# Mutations in a nanobody against a YlxQ family RNA-binding protein

The target was a YlxQ family RNA-binding protein from Bacillales, and the sequence used may be one domain of it: MKVGREKWISLLGLAARARELVSGEELVINDIRRKNVYLVLISADASAATAKKIQDKCQHYDIPYKVGADRFVLGSAIGKAERVVIGVKSKGFAGKISDLMDQ

The binder was a nanobody, numbered here sequentially from its first residue. The starting design, and so the first baseline, was: QVQLQESGGGLVQAGGSLRLSCAASGSTFNIIAMGWYRQAPGKEREFVATILNDGFTIYADSVKGRFTISRDNAKNTVYLQMNSLKPEDTAVYYCAVFRLLSPETLGVKLYWGQGTQVTVSS

Co-folded model of the target and the binder:
């Protein structure tokens, strides 16, 4: 499908409107520790230090993560100027977003 | 640009059922999802269910197993079948349509209906 990548970004926007997201490094790490997220998104332009920190937390708590888009695309999709890290708090949204990203 | 017309609300006893309907008209191209939200007095509007244009459904945990969302693509109409209703389901239920406005900016817009009252008495 031509717009498969844009589909997961649009679905992220819908998840934001459903209040099924958390965003920002500190808040996402807190929800990883609580196992309150089912997927973590990291922008492709995240610093190596930030990406490693988040990925290590995801691995420690057995939370899947995906890398994609840049901070401005991720931010715009959820109504923010920019965002490097987003957590998805709904299994349904997380599963569908992950499936669309693998296409 | 999108007009939403909801119906099906009312007063029902606990354990009962209701079916909500919402018809979308106007600029209905590029609708990527239709769904339902609700707002109880003194609370923020909360997500209930959505159905994507490929038929995939997503539910809030509080309604999973009791509510079923479905869609009639020919009529641009979304339905919410609400079974096993509880007093805590009492709220104004809003139809929502999520429309992609610009593929370049990935701009999306959420349109709201006027709401329909659902009251579940014990």
């Amino acid at each position: 499908m031509k717009v498969g990548r844009e589909k997961w970004i649009s679905l992220l926007g819908l998840a934001a409107r459903a209040r099924e997201l958390v965003s920002g490094e500190e808040l996402v790490i807190n929800d990883i520790r609580r196992k309150n997220v089912y997927l973590v998104l990291i922008s492709a332009d995240a610093s190596a230090a930030t990406a490693k920190k988040i990925q290590d937390k995801c691995q420690h708590y057995d939370i899947p993560y995906k890398v994609g888009a840049d901070r401005f695309v991720l931010g715009s999709a959820i109504g923010k100027a920019e965002r490097v890290v987003i957590g998805v708090k709904s299994k349904g949204f997380a599963g569908k977003i992950s499936d669309l990203m693998d296409q | 640009q999108v007009q939403l017309q909801e119906s099906g609300g009312g007063l029902v006893q606990a354990g009962g059922s209701l079916r909500l309907s919402c018809a979308a008209s106007g600029s209905t191209f590029n609708i990527i999802a239709m769904g339902w939200y609700r707002q109880a007095p003194g609370k923020e509007r909360e997500f209930v269910a959505t159905i994507l244009n490929d038929g995939f459904t997503i539910y809030a945990d509080s309604v999973k197993g009791r509510f079923t969302i479905s869609r009639d693509n020919a009529k641009n109409t979304v339905y919410l079948q609400m079974n096993s209703l509880k007093p805590e389901d009492t709220a104004v239920y809003y139809c929502a349509v999520f429309r992609l406005l610009s593929p370049e900016t990935l701009g999306v817009k959420l349109y709201w209906g006027q709401g329909t009252q659902v009251t579940v008495s014990s």

Every structure and every binding outcome described here was computed, and none was measured in a laboratory.

## Step 1: Phe56→Gln, Ile58→Glu and Phe98→Val

The first step changed two residues in the binder's CDR2, Phe56→Gln and Ile58→Glu, and one in CDR3, Phe98→Val. Predicted binding was greatly reduced, and the starting design remained the baseline. In that baseline, binder Phe56 lay against target Lys96, Ile58 sat on target Gly92 and Phe93, and Phe98 covered target Leu14 and Arg17. The model could not place the triple mutant with confidence, so there were no new contacts to compare. A likely reason is the loss of nonpolar surface across the three sites, but the step could not say which mutation did the damage.

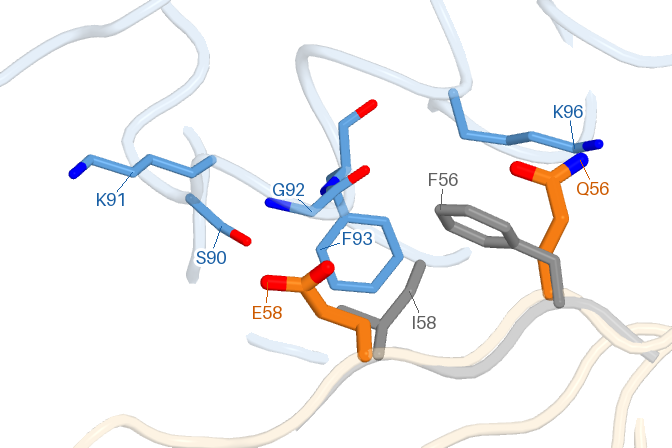
Ile58→Glu and Phe56→Gln laid onto the earlier design's pose, with old side chains in gray, new ones in orange and target residues Ser90, Lys91, Gly92, Phe93 and Lys96 in blue. Here and below, any dashes link polar atoms that lie close in one sampled model; the description keeps to bonds found in a majority of the models.

## Step 2: Ile58→Leu

Next came a single mutation in CDR2, Ile58→Leu. It scored far below the baseline in the prediction, so Ile58 stayed. The isoleucine had rested on target Gly92 and Phe93, at one end of a target helix. With leucine, no reliable complex was predicted. The two side chains are equally large and both nonpolar, so the inference is that side-chain shape mattered here, not just greasiness.

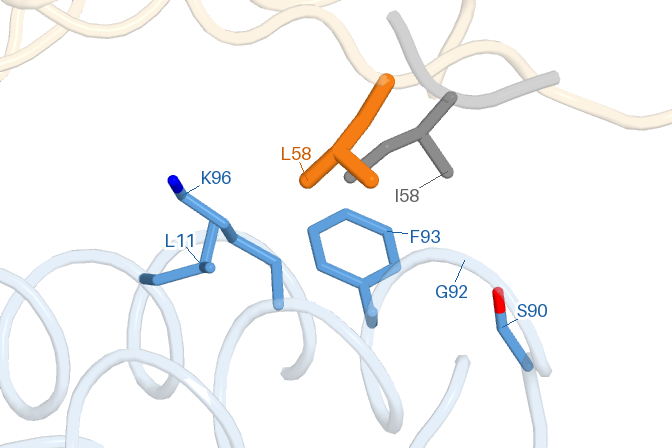
Ile58→Leu near target residues Leu11, Ser90, Gly92, Phe93 and Lys96.

## Step 3: Leu106→Gly

This step moved to CDR3 with Leu106→Gly. The mutant ranked far lower in silico, and the baseline was unchanged. Leu106 had packed against target Glu6 and Ile9. Glycine has no side chain to fill that space, which probably explains the result, although the model offered no trustworthy pose in which to see the consequences.

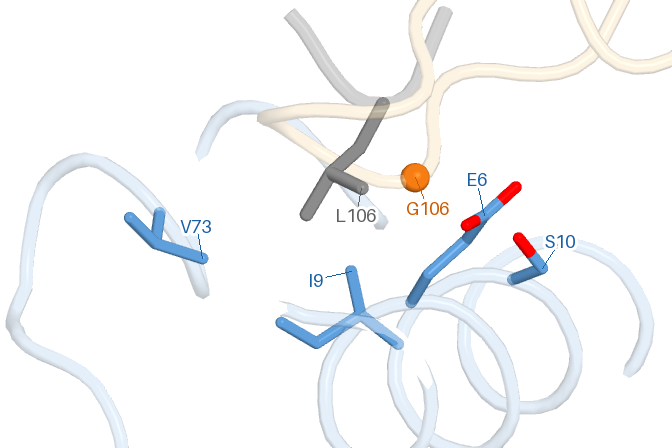
Leu106→Gly near target residues Glu6, Ile9, Ser10 and Val73.

## Step 4: Asp54→Gly

Back in CDR2, the mutation was Asp54→Gly. It came out far behind in the prediction and was not carried forward. Asp54 had formed a salt bridge with target Lys96. Glycine carries no charge and could not replace it, so the lost ion pair is the likely cause. Once again the model settled on no dependable arrangement of the two proteins.

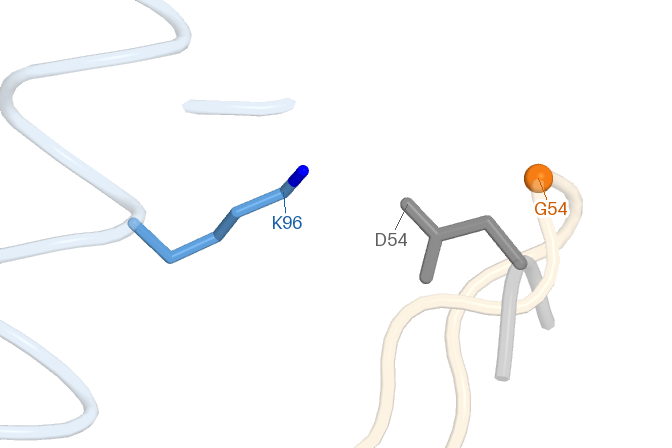
Asp54→Gly near target residue Lys96.

## Step 5: Ile58→Thr

Position 58 returned, this time as Ile58→Thr. Predicted binding was again much reduced, and isoleucine was kept. Threonine is branched near the backbone, as isoleucine is, but it is smaller and carries a polar hydroxyl. Beside target Gly92 and Phe93, that probably meant less nonpolar contact. The predicted complex was too uncertain to show what replaced it.

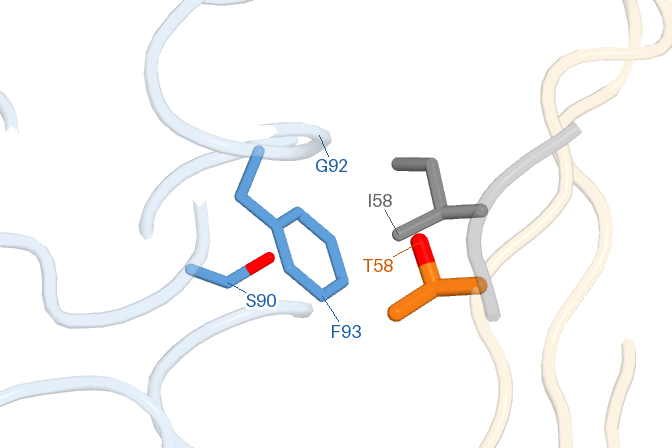
Ile58→Thr near target residues Ser90, Gly92 and Phe93.

## Step 6: Leu52→Tyr, Phe98→Leu and Leu110→Ile

Three mutations arrived together: Leu52→Tyr in CDR2, with Phe98→Leu and Leu110→Ile in CDR3. The combination underperformed the baseline by a wide margin in silico, and all three were dropped. Before the change, binder Leu52 touched target Leu11 and Lys96, Phe98 covered Leu14 and Arg17, and Leu110 also lay on Arg17. No confident placement came back for the mutant. Losing the aromatic ring at position 98 may have contributed, but with three changes at once the blame could not be assigned.

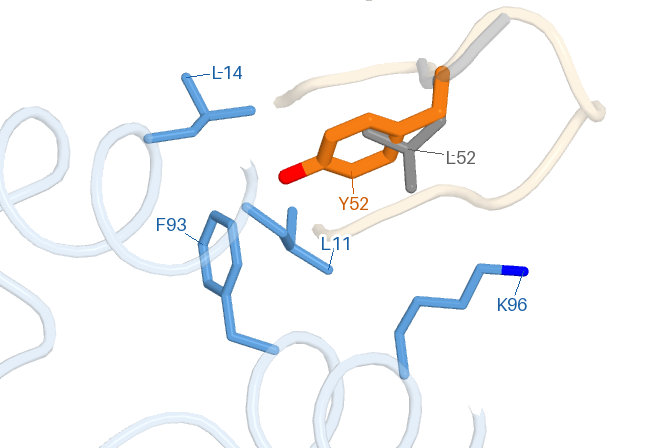
Leu52→Tyr laid onto the earlier design's pose, near target residues Leu11, Leu14, Phe93 and Lys96.

## Step 7: Leu100→Tyr

Still in CDR3, the next mutation was Leu100→Tyr. Predicted binding was improved, and Tyr100 joined the baseline. The local change was small: Leu100 had only grazed target Ser10, while Tyr100 lightly touched Glu6 and Ser10. Nearby, binder Leu106 exchanged its contact with target Glu6 for one with Val73. These shifts were too modest to account for the gain with any certainty.

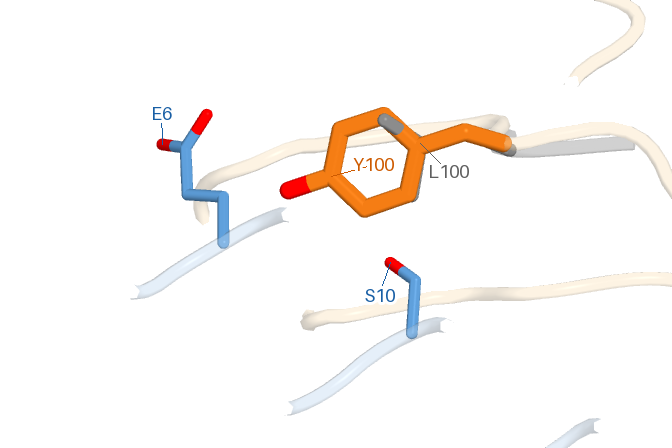
Leu100→Tyr near target residues Glu6 and Ser10.

## Step 8: Phe56→Val

On the Tyr100 baseline, the mutation was Phe56→Val in CDR2. It scored far below that baseline in the prediction, and Phe56 stayed. The phenylalanine had lain against target Lys96, next to the salt bridge that binder Asp54 made with the same lysine. Valine is smaller and has no aromatic ring, so it probably covered the lysine less well. The model gave no clear pose to confirm this.

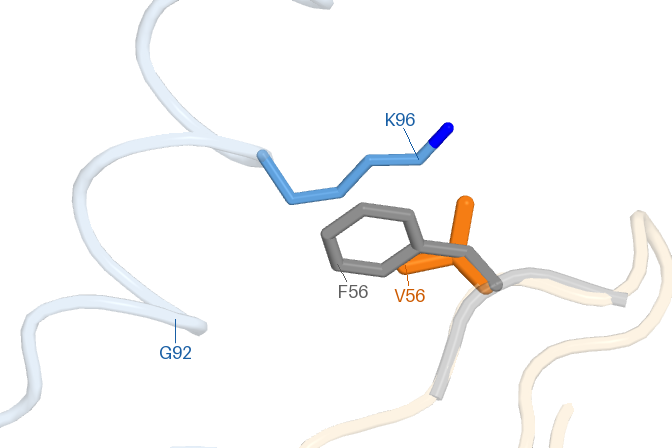
Phe56→Val laid onto the earlier design's pose, near target residues Gly92 and Lys96.

## Step 9: Ile58→Leu on the Tyr100 baseline

The mutation from step 2, Ile58→Leu, was repeated, now with Tyr100 present. It again ranked far lower in silico, and isoleucine was retained. The old contacts were the same, target Gly92 and Phe93, and the leucine version again lacked a confident complex. The improved CDR3 had not made this position more forgiving, which fits the earlier inference about side-chain shape.

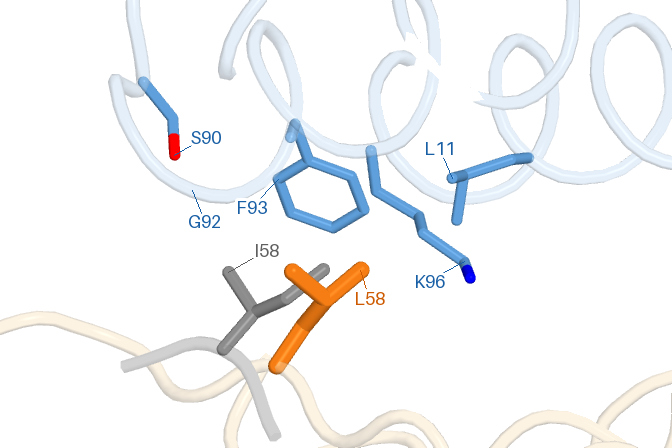
Ile58→Leu near target residues Leu11, Ser90, Gly92, Phe93 and Lys96.

## Step 10: Tyr100→Pro

Position 100 then changed once more, Tyr100→Pro. The mutant outperformed the baseline in silico and replaced it. Curiously, Pro100 made no lasting contact with the target, whereas Tyr100 had at least brushed Glu6 and Ser10. The gains lay elsewhere: binder Ile32 reached target Leu14, the Tyr37 side chain hydrogen-bonded to the backbone of target Arg17, and Leu106 touched Ser76. Proline restricts the backbone, so a better-held loop is a possible explanation, though only an inference.

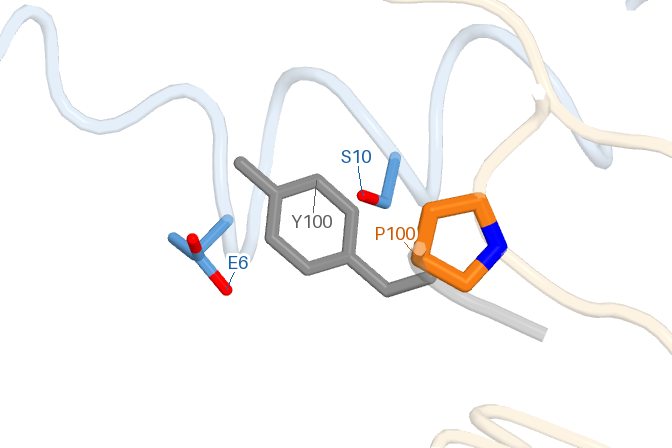
Tyr100→Pro near target residues Glu6 and Ser10.

## Step 11: Phe98→Tyr, Thr105→Ser and Val108→Leu

Three CDR3 mutations came next: Phe98→Tyr, Thr105→Ser and Val108→Leu. Together they came out ahead in the prediction, and all three were carried forward. Tyr98 kept the contact with target Leu14 and added Arg17. Ser105 gained a hydrogen bond from its own backbone to target Arg5. Leu108 held on to Gly13 and Leu14 but let go of Ser10, and binder Leu106 lost Ile9. Tyrosine kept the aromatic ring while adding a polar group, which may have helped, but the credit belongs to the set until the mutations are separated.

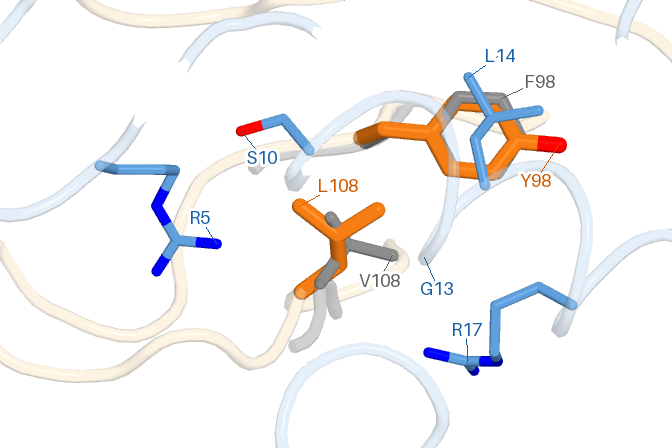
Val108→Leu and Phe98→Tyr near target residues Arg5, Ser10, Gly13, Leu14 and Arg17.

## Step 12: Tyr98→Val

One of those positions was then changed alone, Tyr98→Val. Predicted binding was greatly reduced, and Tyr98 remained. Valine still touched target Leu14 but no longer reached Arg17, and the hydrogen bond from the binder's Tyr37 side chain to the backbone of Arg17 disappeared as well. The likely reason is size: valine is much smaller than tyrosine and has no ring to cover the arginine.

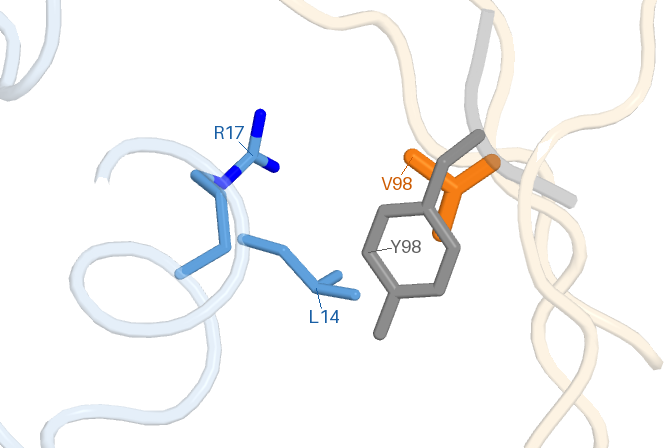
Tyr98→Val near target residues Leu14 and Arg17.

## Step 13: Asp54→Glu

In CDR2, Asp54→Glu kept the negative charge but lengthened the side chain. It ranked far below the baseline in the prediction, so aspartate stayed. The salt bridge with target Lys96 was lost, and Glu54 lay against target Lys7 instead. Its neighbours moved too: binder Leu52 and Phe56 both left Lys96, while Ile58 shifted onto Leu11 and Lys96. The inference is that the charge alone was not enough, and that the side chain's length mattered as well.

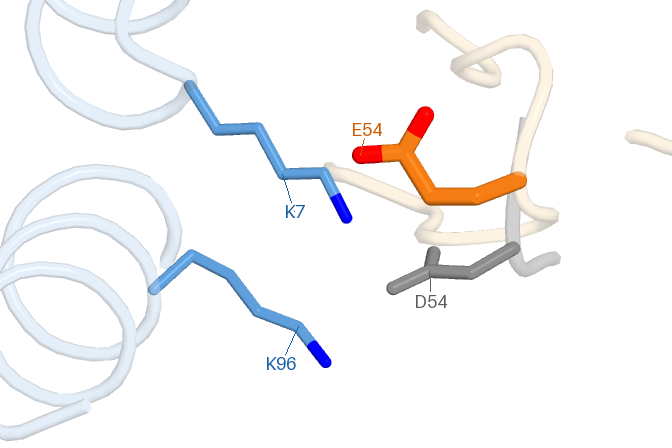
Asp54→Glu near target residues Lys7 and Lys96.

## Step 14: Leu106→Trp, Gly107→Leu and Leu110→Pro

Another CDR3 triple followed: Leu106→Trp, Gly107→Leu and Leu110→Pro. Predicted binding was essentially unchanged, and the baseline was kept. Trp106 touched target Ile9 and Val73, and its backbone hydrogen bond moved from Arg5 to Ser10. Leu107 gave up a backbone hydrogen bond to Arg5 but met Ser76 and Ala77. Pro110 stayed on Arg17. Added nonpolar contact may have offset the lost hydrogen bonds, which also included those of binder Tyr37 and Ser105.

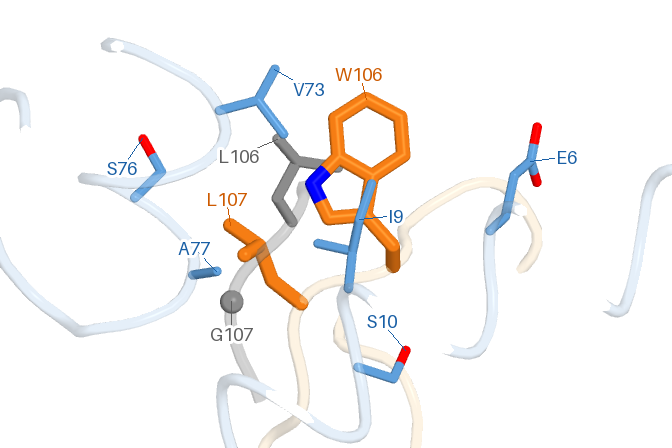
Leu106→Trp and Gly107→Leu, with the old binder laid onto the new pose, near target residues Glu6, Ile9, Ser10, Val73, Ser76 and Ala77.

## Step 15: Ile32→Phe

CDR1 had its turn with Ile32→Phe. The mutant scored above the baseline in silico and became the new one. Ile32 had barely met target Ser10, whereas Phe32 lay across Lys7, Ser10 and Leu11. The larger aromatic side chain probably buried more of this helix. Elsewhere, the Tyr98 side chain gained hydrogen bonds to the backbones of target Ser10 and Leu14, while Tyr37 and Ser105 lost theirs to Arg17 and Arg5.

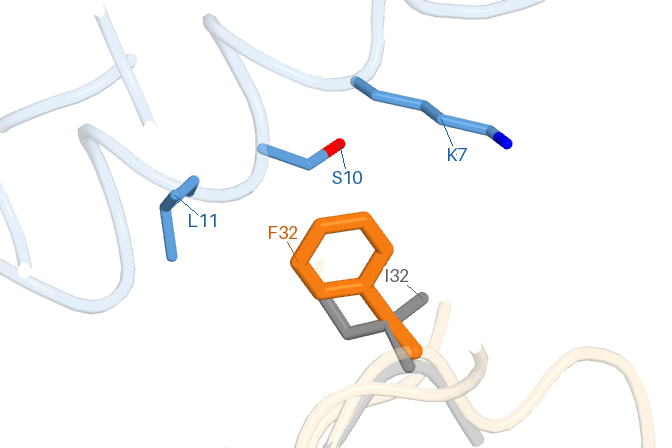
Ile32→Phe near target residues Lys7, Ser10 and Leu11.

## Step 16: Leu110→Glu

Late in CDR3, the mutation was Leu110→Glu. It ranked level with the baseline in the prediction, and Leu110 was kept. Leucine had packed against target Arg17, and glutamate formed a salt bridge with the same arginine. That new ion pair was probably balanced by losses elsewhere: Phe32 left target Lys7, and Tyr98 gave up its hydrogen bonds to the backbones of Ser10 and Leu14.

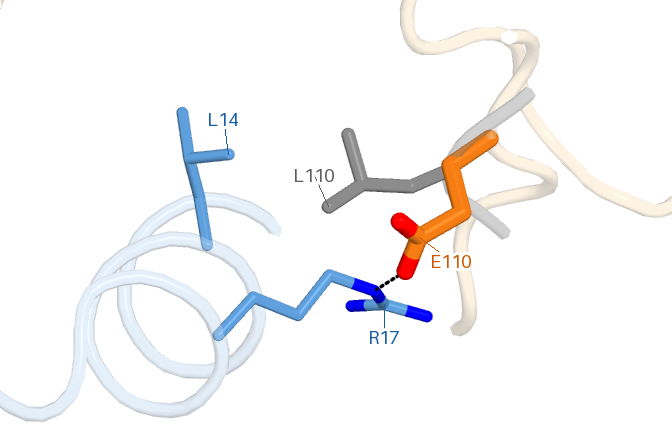
Leu110→Glu near target residues Leu14 and Arg17.

## The overall best design

The best design was the baseline set at step 15. It differed from the start by Ile32→Phe, Phe98→Tyr, Leu100→Pro, Thr105→Ser and Val108→Leu, and its predicted binding was far better than the starting design's. Its sequence was: QVQLQESGGGLVQAGGSLRLSCAASGSTFNIFAMGWYRQAPGKEREFVATILNDGFTIYADSVKGRFTISRDNAKNTVYLQMNSLKPEDTAVYYCAVYRPLSPESLGLKLYWGQGTQVTVSS

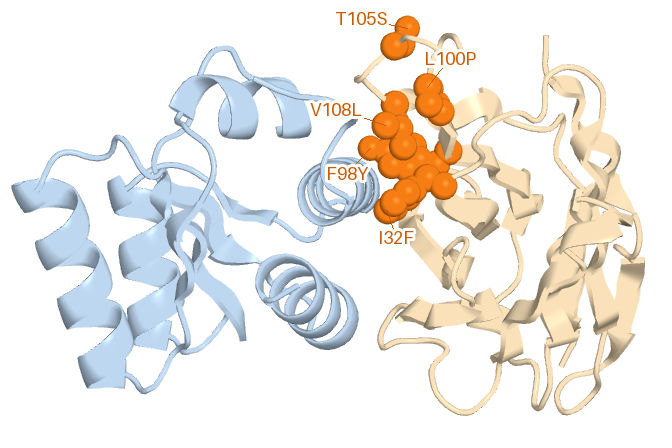
The whole final complex, with the target in pale blue, the binder in pale orange and the side chains that differ from the start as orange spheres.

## What this target wants from a binder

The predictions favored a CDR2 built closely around target Lys96 and Phe93. Position 54 needed aspartate to pair with Lys96, since both glycine and the longer glutamate fared far worse. Position 56 favored phenylalanine over valine against the same lysine. Position 58 was the strictest, where isoleucine beat leucine twice and threonine once.

Along the helix containing Ser10, Leu14 and Arg17, the predictions favored aromatic side chains. Phenylalanine at 32 helped on its own. At 98, a large aromatic residue looked necessary, because valine alone was costly, though tyrosine's advantage over phenylalanine was never isolated. The same doubt covers serine at 105 and leucine at 108.

At 100, proline was favored without touching the target, a reminder that a loop residue can matter indirectly. Position 106 needed a side chain: glycine failed, while tryptophan was tolerated alongside two other changes. Position 110 looked more flexible, with leucine and glutamate predicted to be equivalent against Arg17.

The main things to avoid, then, were removing the negative charge or changing its reach at 54, shrinking the aromatics at 56 and 98, and replacing isoleucine at 58.